The target is translation elongation factor EFG/EF2 domain-containing protein, from Burkholderiales.

Target sequence: MNQDQLLANWTLQKTSHNHYVLSTAHEVEFEFKGRYGHPSSYAFVKLRAEPAAELNFSVAVEWPEEFNAEYALRIQHTVAEAVVDGLIASPNTNPYRGCHVRLIGFRWDSIGGSEAAVARATSKAIELLREQAHWVFSDGHYRVYESSAD

Starting binder: NEIFAEAIIRKFEKLVDEYEESGGSPEASARLARFIQAVLGPELAASFDLSDPRASYRRFVRIIRERLR

Structure prediction before any mutation:
Amino acid sequence: MNQDQLLANWTLQKTSHNHYVLSTAHEVEFEFKGRYGHPSSYAFVKLRAEPAAELNFSVAVEWPEEFNAEYALRIQHTVAEAVVDGLIASPNTNPYRGCHVRLIGFRWDSIGGSEAAVARATSKAIELLREQAHWVFSDGHYRVYESSAD
Amino acid sequence: NEIFAEAIIRKFEKLVDEYEESGGSPEASARLARFIQAVLGPELAASFDLSDPRASYRRFVRIIRERLR
Repeated sequence: MNQDQLLANWTLQKTSHNHYVLSTAHEVEFEFKGRYGHPSSYAFVKLRAEPAAELNFSVAVEWPEEFNAEYALRIQHTVAEAVVDGLIASPNTNPYRGCHVRLIGFRWDSIGGSEAAVARATSKAIELLREQAHWVFSDGHYRVYESSAD
Repeated sequence: NEIFAEAIIRKFEKLVDEYEESGGSPEASARLARFIQAVLGPELAASFDLSDPRASYRRFVRIIRERLR
């Protein structure tokens, strides 16, 4: 495919506003338990999604006492990236843009906990959110994080 | 939200890297296009310059940070 064909295909791919909107609030949780004593063997996350005009993410948990501020931030980024991957960057589906996802539950194990386990647990929780919540299809123009009227 | 904005930016950078590393393969182009469209909408995504994707990436990063604060 030459550059002109790639540009034309790119333009066609960029014109869609198709997306999913959450109709009612929904909570999901996932507890990952792998092999005992193995690194990356434990994580627990609980998410609450609420209908919203645009996808967003926030955190409403207290972190384990062993986390310093820098590590808590790394974990928050890990969770947020898994949410983005599952709701927006999934290659085979329209984006799930119509919700605000909050991290409302988090558990850690000092031996089995890891960023990888957290990412995996969050990805599974997002999969459950897509499967269990009620989503409404929309082909209307979606906003690009413009100022809200509050 | 700064945490969410940074998560989007991290994913965006990975997709731009994949596009450049693949030499603009159809698969990498499609993944990048779908991501930009999903985050920024079709109108802004249309301004992404495939001939200088790193420059477009830097401009869009500023937009993402400004809008998702």

Every structure here, and every rise, fall or tie in binding, is a computational estimate rather than a measurement.

We begin with P42A, which is predicted to be very harmful for binding. Pro42, in the binder's third helix, rests against the target's Thr15 and His17, whereas alanine only grazes His17. The binder's Arg67 also loses hold of target Val144 and Tyr145. The rigid proline ring may both fill this spot and steady the helix.

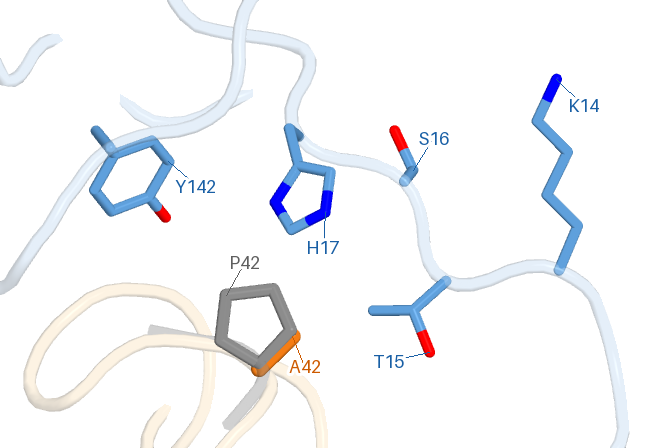
P42A near Thr15 and His17, with the old side chain in gray, the new one in orange and target residues in blue. Dashes in these pictures mark polar contacts in a single prediction; only those that persist from model to model count as bonds in the text.

Under I3V, the computed affinity moves downward. Ile3, in the first helix, lies against the target's Phe57, Leu73, Gln76 and His77. Valine, one carbon shorter, keeps only the last two, so in this setting it seems to leave the pocket underfilled.

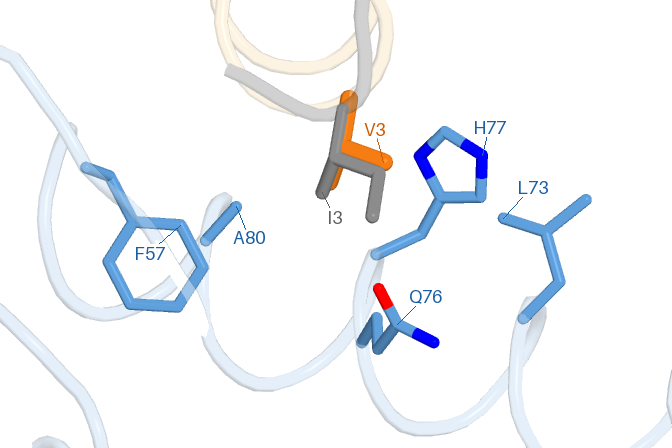
I3V among target Phe57, Leu73, Gln76 and His77.

Should E43M be adopted, we expect the target to be held much more weakly. Glu43, in the third helix, only brushes the target's His17 and His141, yet methionine leaves no reliable pose. Such faint contacts don't explain the loss.

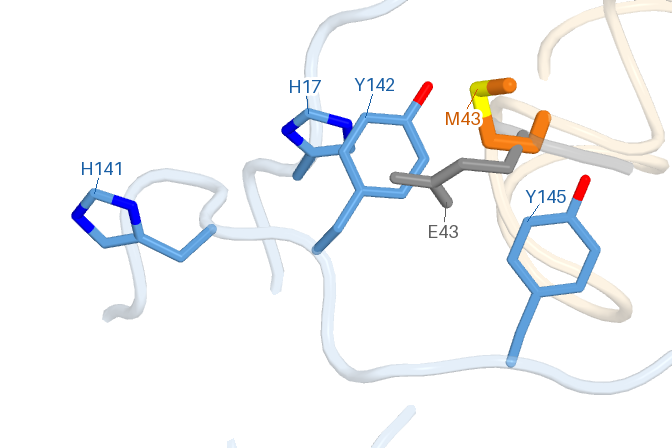
E43M near target His17 and His141.

Versus the template, our best design so far, the I3L mutant is predicted to be a far weaker binder. Leucine keeps the target's Phe57, Gln76 and His77 but misses Leu73. The binder shifts, and its Arg34 and Gln37 lose hydrogen bonds to target Pro91 and Tyr142. Leucine is the same size as isoleucine, so where the chain branches probably matters.

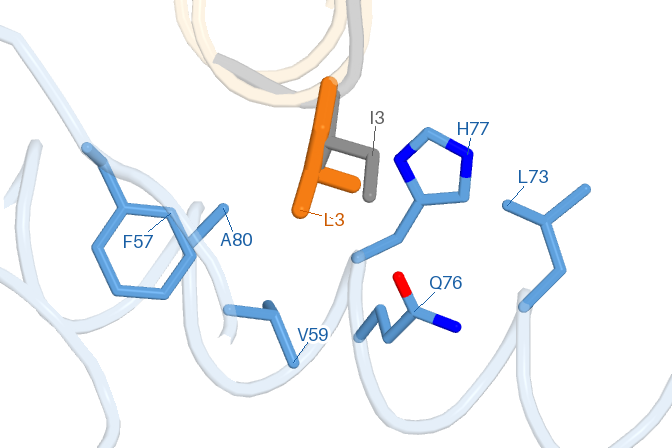
I3L among target Phe57, Leu73, Gln76 and His77.

Q37W+V39W is computed to do binding great harm. In the second helix, Gln37 hydrogen-bonds to the target's Ser16 and Tyr142, while Val39 sits lightly by Ile88 and Arg97. With two tryptophans, no trustworthy pose emerges. Crowding is plausible, though we can't say which ring is responsible.

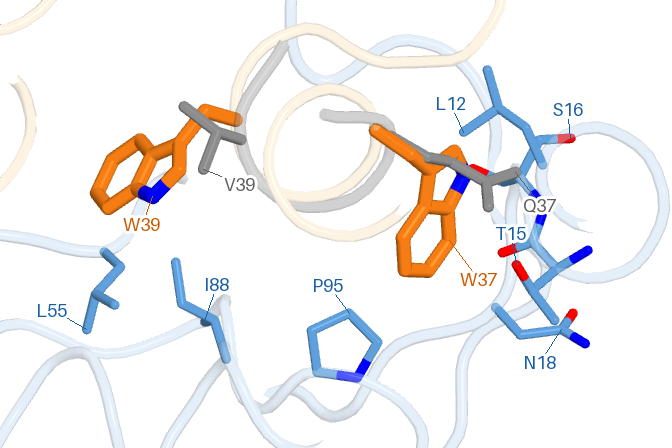
Q37W+V39W near target Thr15, Ser16, Ile88 and Pro95.

With F4Y, predicted affinity falls. Phe4, in the first helix, nestles against the target's Leu55, Asn56, Phe57 and Val84. Tyrosine keeps all four and adds a hydrogen bond to the Leu55 backbone, but contacts elsewhere with target Ala89 and Tyr145 go. Accommodating a hydroxyl in this greasy patch may cost more than the bond repays.

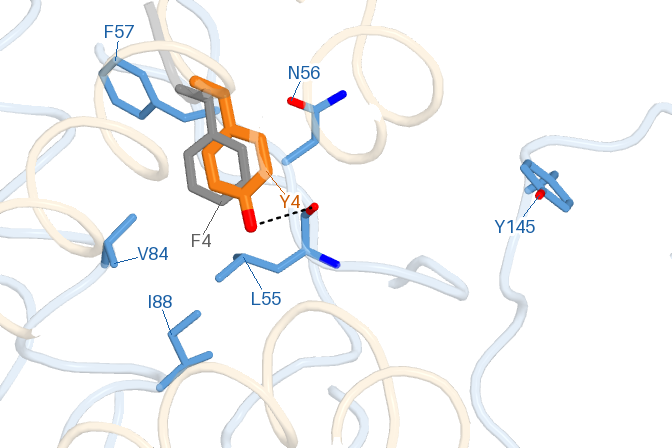
F4Y beside target Leu55, Asn56, Phe57 and Val84.

If we adopt E43A+L68M, the modelled grip becomes much weaker. The pair removes the glutamate near the target's His17 and replaces the fourth-helix leucine that leans on target Tyr145. No dependable pose remains, and we cannot separate the two effects.

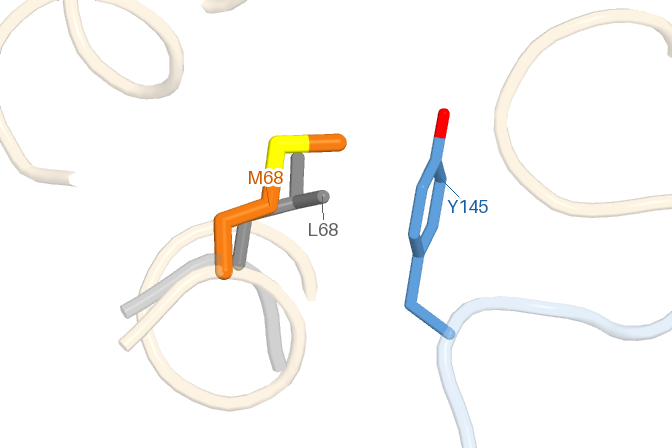
L68M beside target Tyr145, with the mutant laid onto the earlier design's pose.

Against the template, the R10K mutant is predicted to be the stronger binder. Arg10, in the first helix, hydrogen-bonds to the target's His77. Lysine instead forms a salt bridge with target Glu81, which the binder's Lys14 gives up. Position 10 may be the better place from which to pair with that acid. R10K is carried forward into the new template.

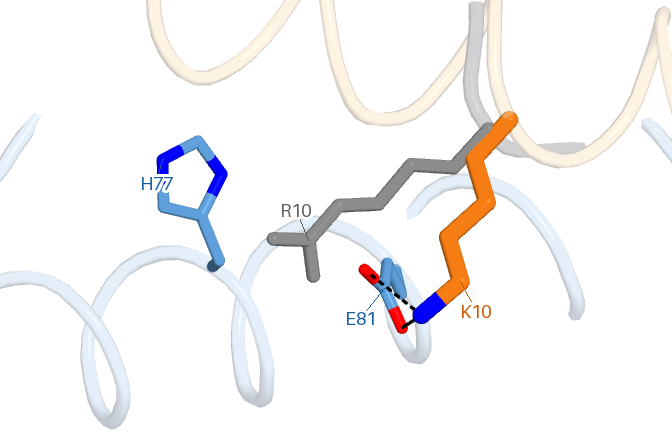
R10K beside target His77 and Glu81.

For binding, I3T is predicted to be highly damaging. Threonine gains a hydrogen bond to the target's Gln76, but loses isoleucine's contact with Leu73, and the binder's Gln37 parts from target Tyr142. A polar group seems a poor substitute for hydrocarbon here.

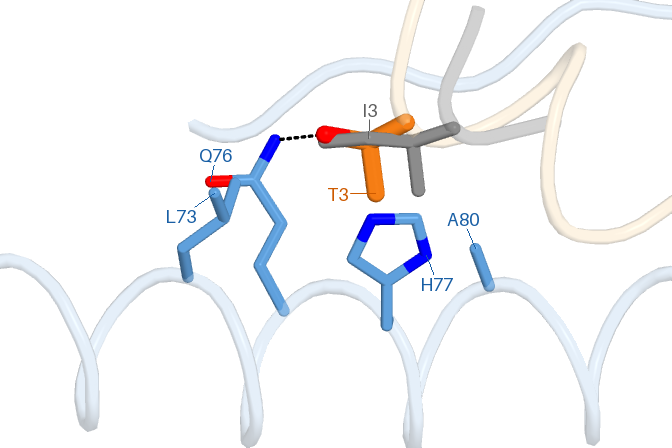
I3T near target Leu73, Gln76 and His77.

Under A33E+L40F, computed affinity drops steeply. In the second helix, neither alanine nor glutamate at 33 makes lasting contact with this target surface, while phenylalanine at 40 loses leucine's packing on target Val144. The binder moves, breaking hydrogen bonds to the target's Arg97, Tyr142 and Val144. Either mutation could be behind that.

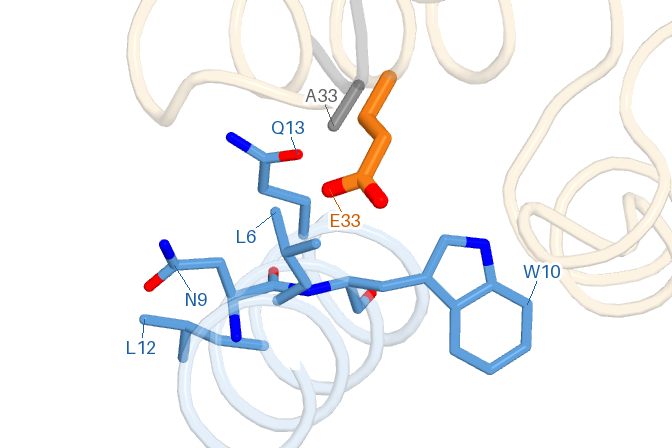
A33E near target Asn9, Trp10 and Gln13.

Should we take I3W, the target is expected to be held far more loosely. Isoleucine fits against the target's Leu73, Gln76 and His77, but tryptophan yields no credible pose. Its double ring is presumably too large for the space.

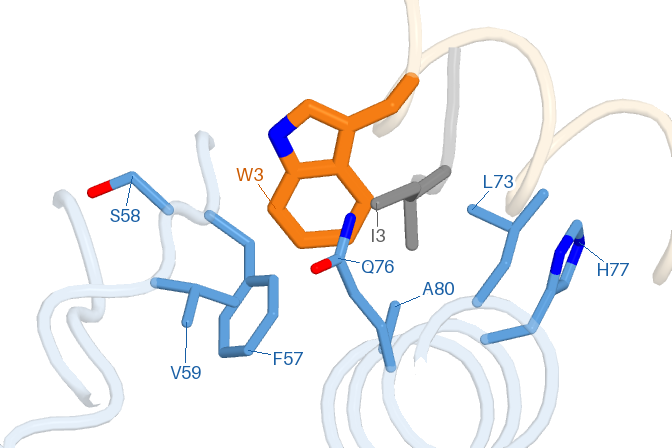
I3W among target Phe57, Leu73, Gln76 and His77.

Compared with the template, F4Y+E6F is modelled as the weaker binder. Tyr4 keeps phenylalanine's contacts except target Tyr145, and Phe6, in the same helix, lies on target His77 as glutamate did. The pose shifts, and Lys10 loses its salt bridge to target Glu81. F4Y was unfavorable alone earlier, so the part played by E6F is unclear.

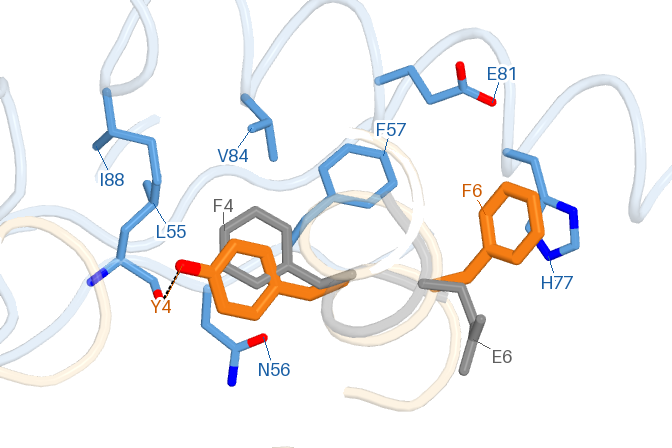
F4Y+E6F near target Leu55, Phe57, His77 and Val84.

Q37E is predicted to hurt binding badly. Gln37 hydrogen-bonds to the backbone of target Ser16, and through its own backbone to target Tyr142. Glutamate has nearly the same shape, yet gives no convincing pose. Losing the amide's hydrogen-bond donor, or placing a charge there, could explain it.

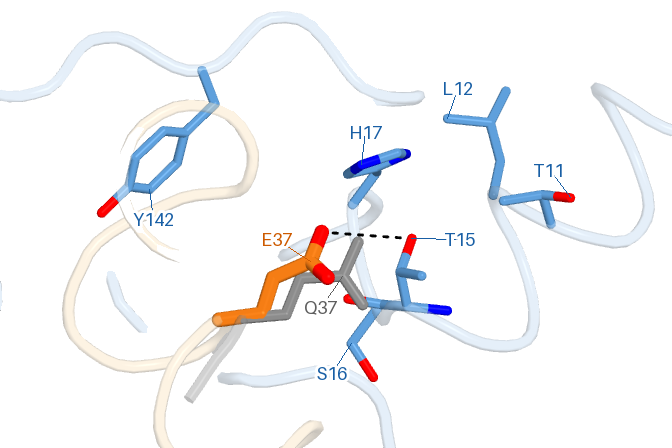
Q37E near target Ser16 and Tyr142.

With I8V, the computed affinity hardly moves. Ile8, in the first helix, only skims the target's Val84 and Tyr145, and valine still skims Val84. The extra carbon apparently contributes little, and we keep the template.

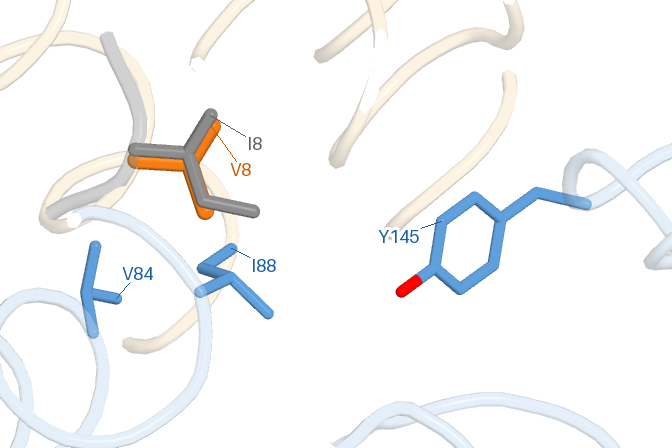
I8V near target Val84 and Tyr145.

Adopt Y19K+E43S, and the predicted hold on the target weakens. Position 19, in the first helix, has no stable target contact with either residue, and serine at 43 loses glutamate's light touch on the target's His17 and His141. Each replacement of Glu43 has come with a loss, hinting that its charge helps, though only E43M was tested alone.

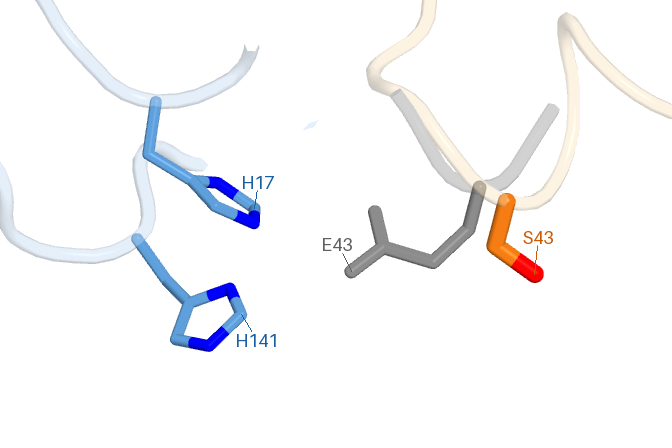
E43S near target His17 and His141.

Versus the template, the E6K mutant is expected to bind far more weakly. Lysine lies on the target's His77 just as glutamate does, while the binder's Arg67 loses its hydrogen bond to target Val144. The local contacts don't account for this. Perhaps the acid suits the histidine, or steadies the helix by pairing with the binder's Lys10.

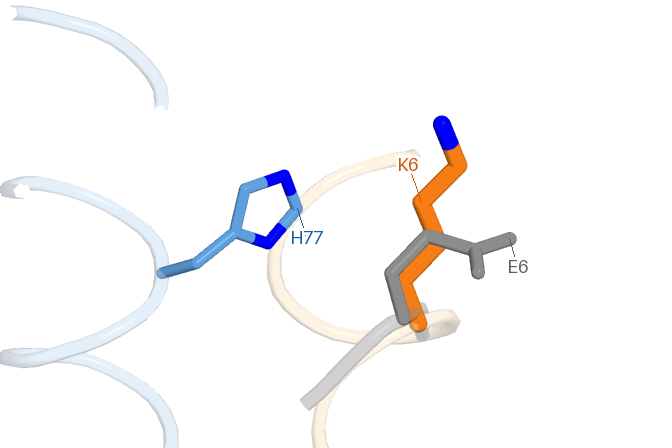
E6K beside target His77.

For predicted binding, L50M is inconsequential. Neither leucine nor methionine in this binder loop touches the target consistently, so a swap between similar hydrophobic residues probably has little to disturb. The template stays.

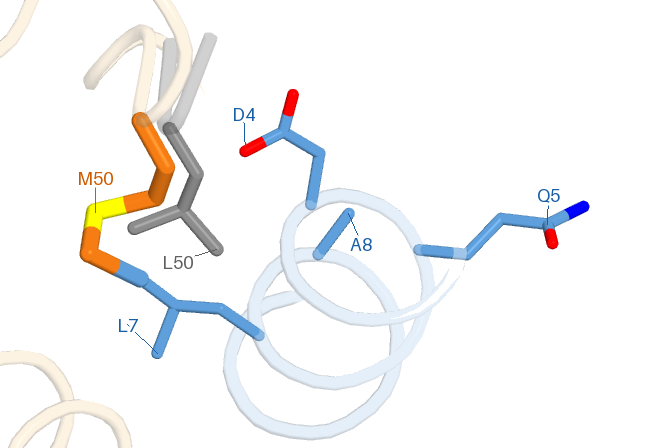
L50M near target Gln5, Leu7 and Ala8.

Under I3V+F4L, the computed affinity moves upward. Val3 keeps the target's Gln76 and His77 and trades Leu73 for Phe57. Leu4 keeps target Leu55, Asn56 and Phe57, but gives up Val84 and Tyr145. Meanwhile, the binder's Asn1 gains a hydrogen bond to target Asn56, and its Ile8 and Phe35 settle against target Val84 and Ile88. Two smaller side chains may let the helix seat more closely. I3V alone was unfavorable before R10K, and F4L was never tested alone, so the credit belongs to the pair, and both are carried forward.

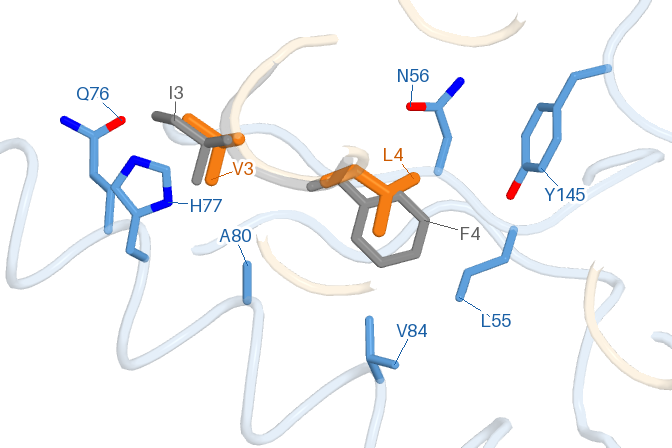
I3V+F4L near target Leu55, Asn56, Gln76 and His77.

That makes I3V+F4L+R10K the best design overall, with a confidently modelled interface and far stronger predicted binding than the starting binder.

Final sequence: NEVLAEAIIKKFEKLVDEYEESGGSPEASARLARFIQAVLGPELAASFDLSDPRASYRRFVRIIRERLR

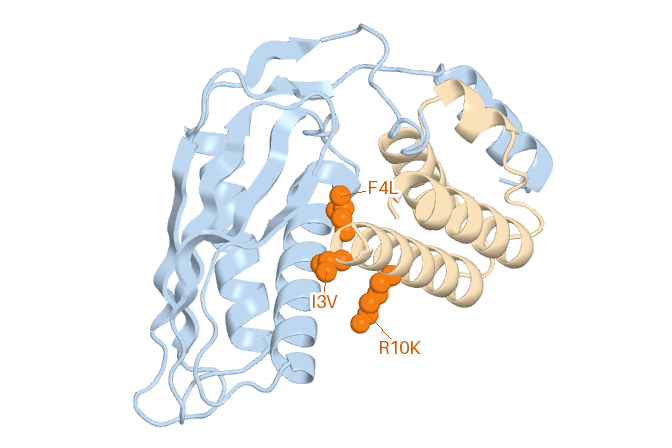
The whole final complex, with the target in pale blue, the binder in pale orange and the side chains that differ from the start as orange spheres.

So what does this target want? Along the binder's first helix, the predictions favor a compact, beta-branched hydrophobic residue at 3 and a nonpolar one at 4, best as valine and leucine together, against the target's Leu55, Phe57, Gln76 and His77. They favor glutamate at 6 beside target His77, and lysine at 10 to pair with target Glu81, while Lys11 pairs with target Asp85.

Further along, they favor keeping Gln37, and Pro42 and Glu43 by the target's His17. The modelled interface also rests on Arg34 at target Pro91, Phe35 on target Val84, Ile88 and Ala89, backbone hydrogen bonds to target Arg97, and Leu40, Arg67 and Leu68 around target Val144 and Tyr145, though none of these was tested singly.

Positions 8 and 50 appear to tolerate conservative swaps. The predictions argue against leucine, threonine or tryptophan at 3, tyrosine at 4, lysine at 6, an acid at 37, and paired tryptophans at 37 and 39. At positions 3 and 4, they favor a good nonpolar fit over an added hydrogen bond.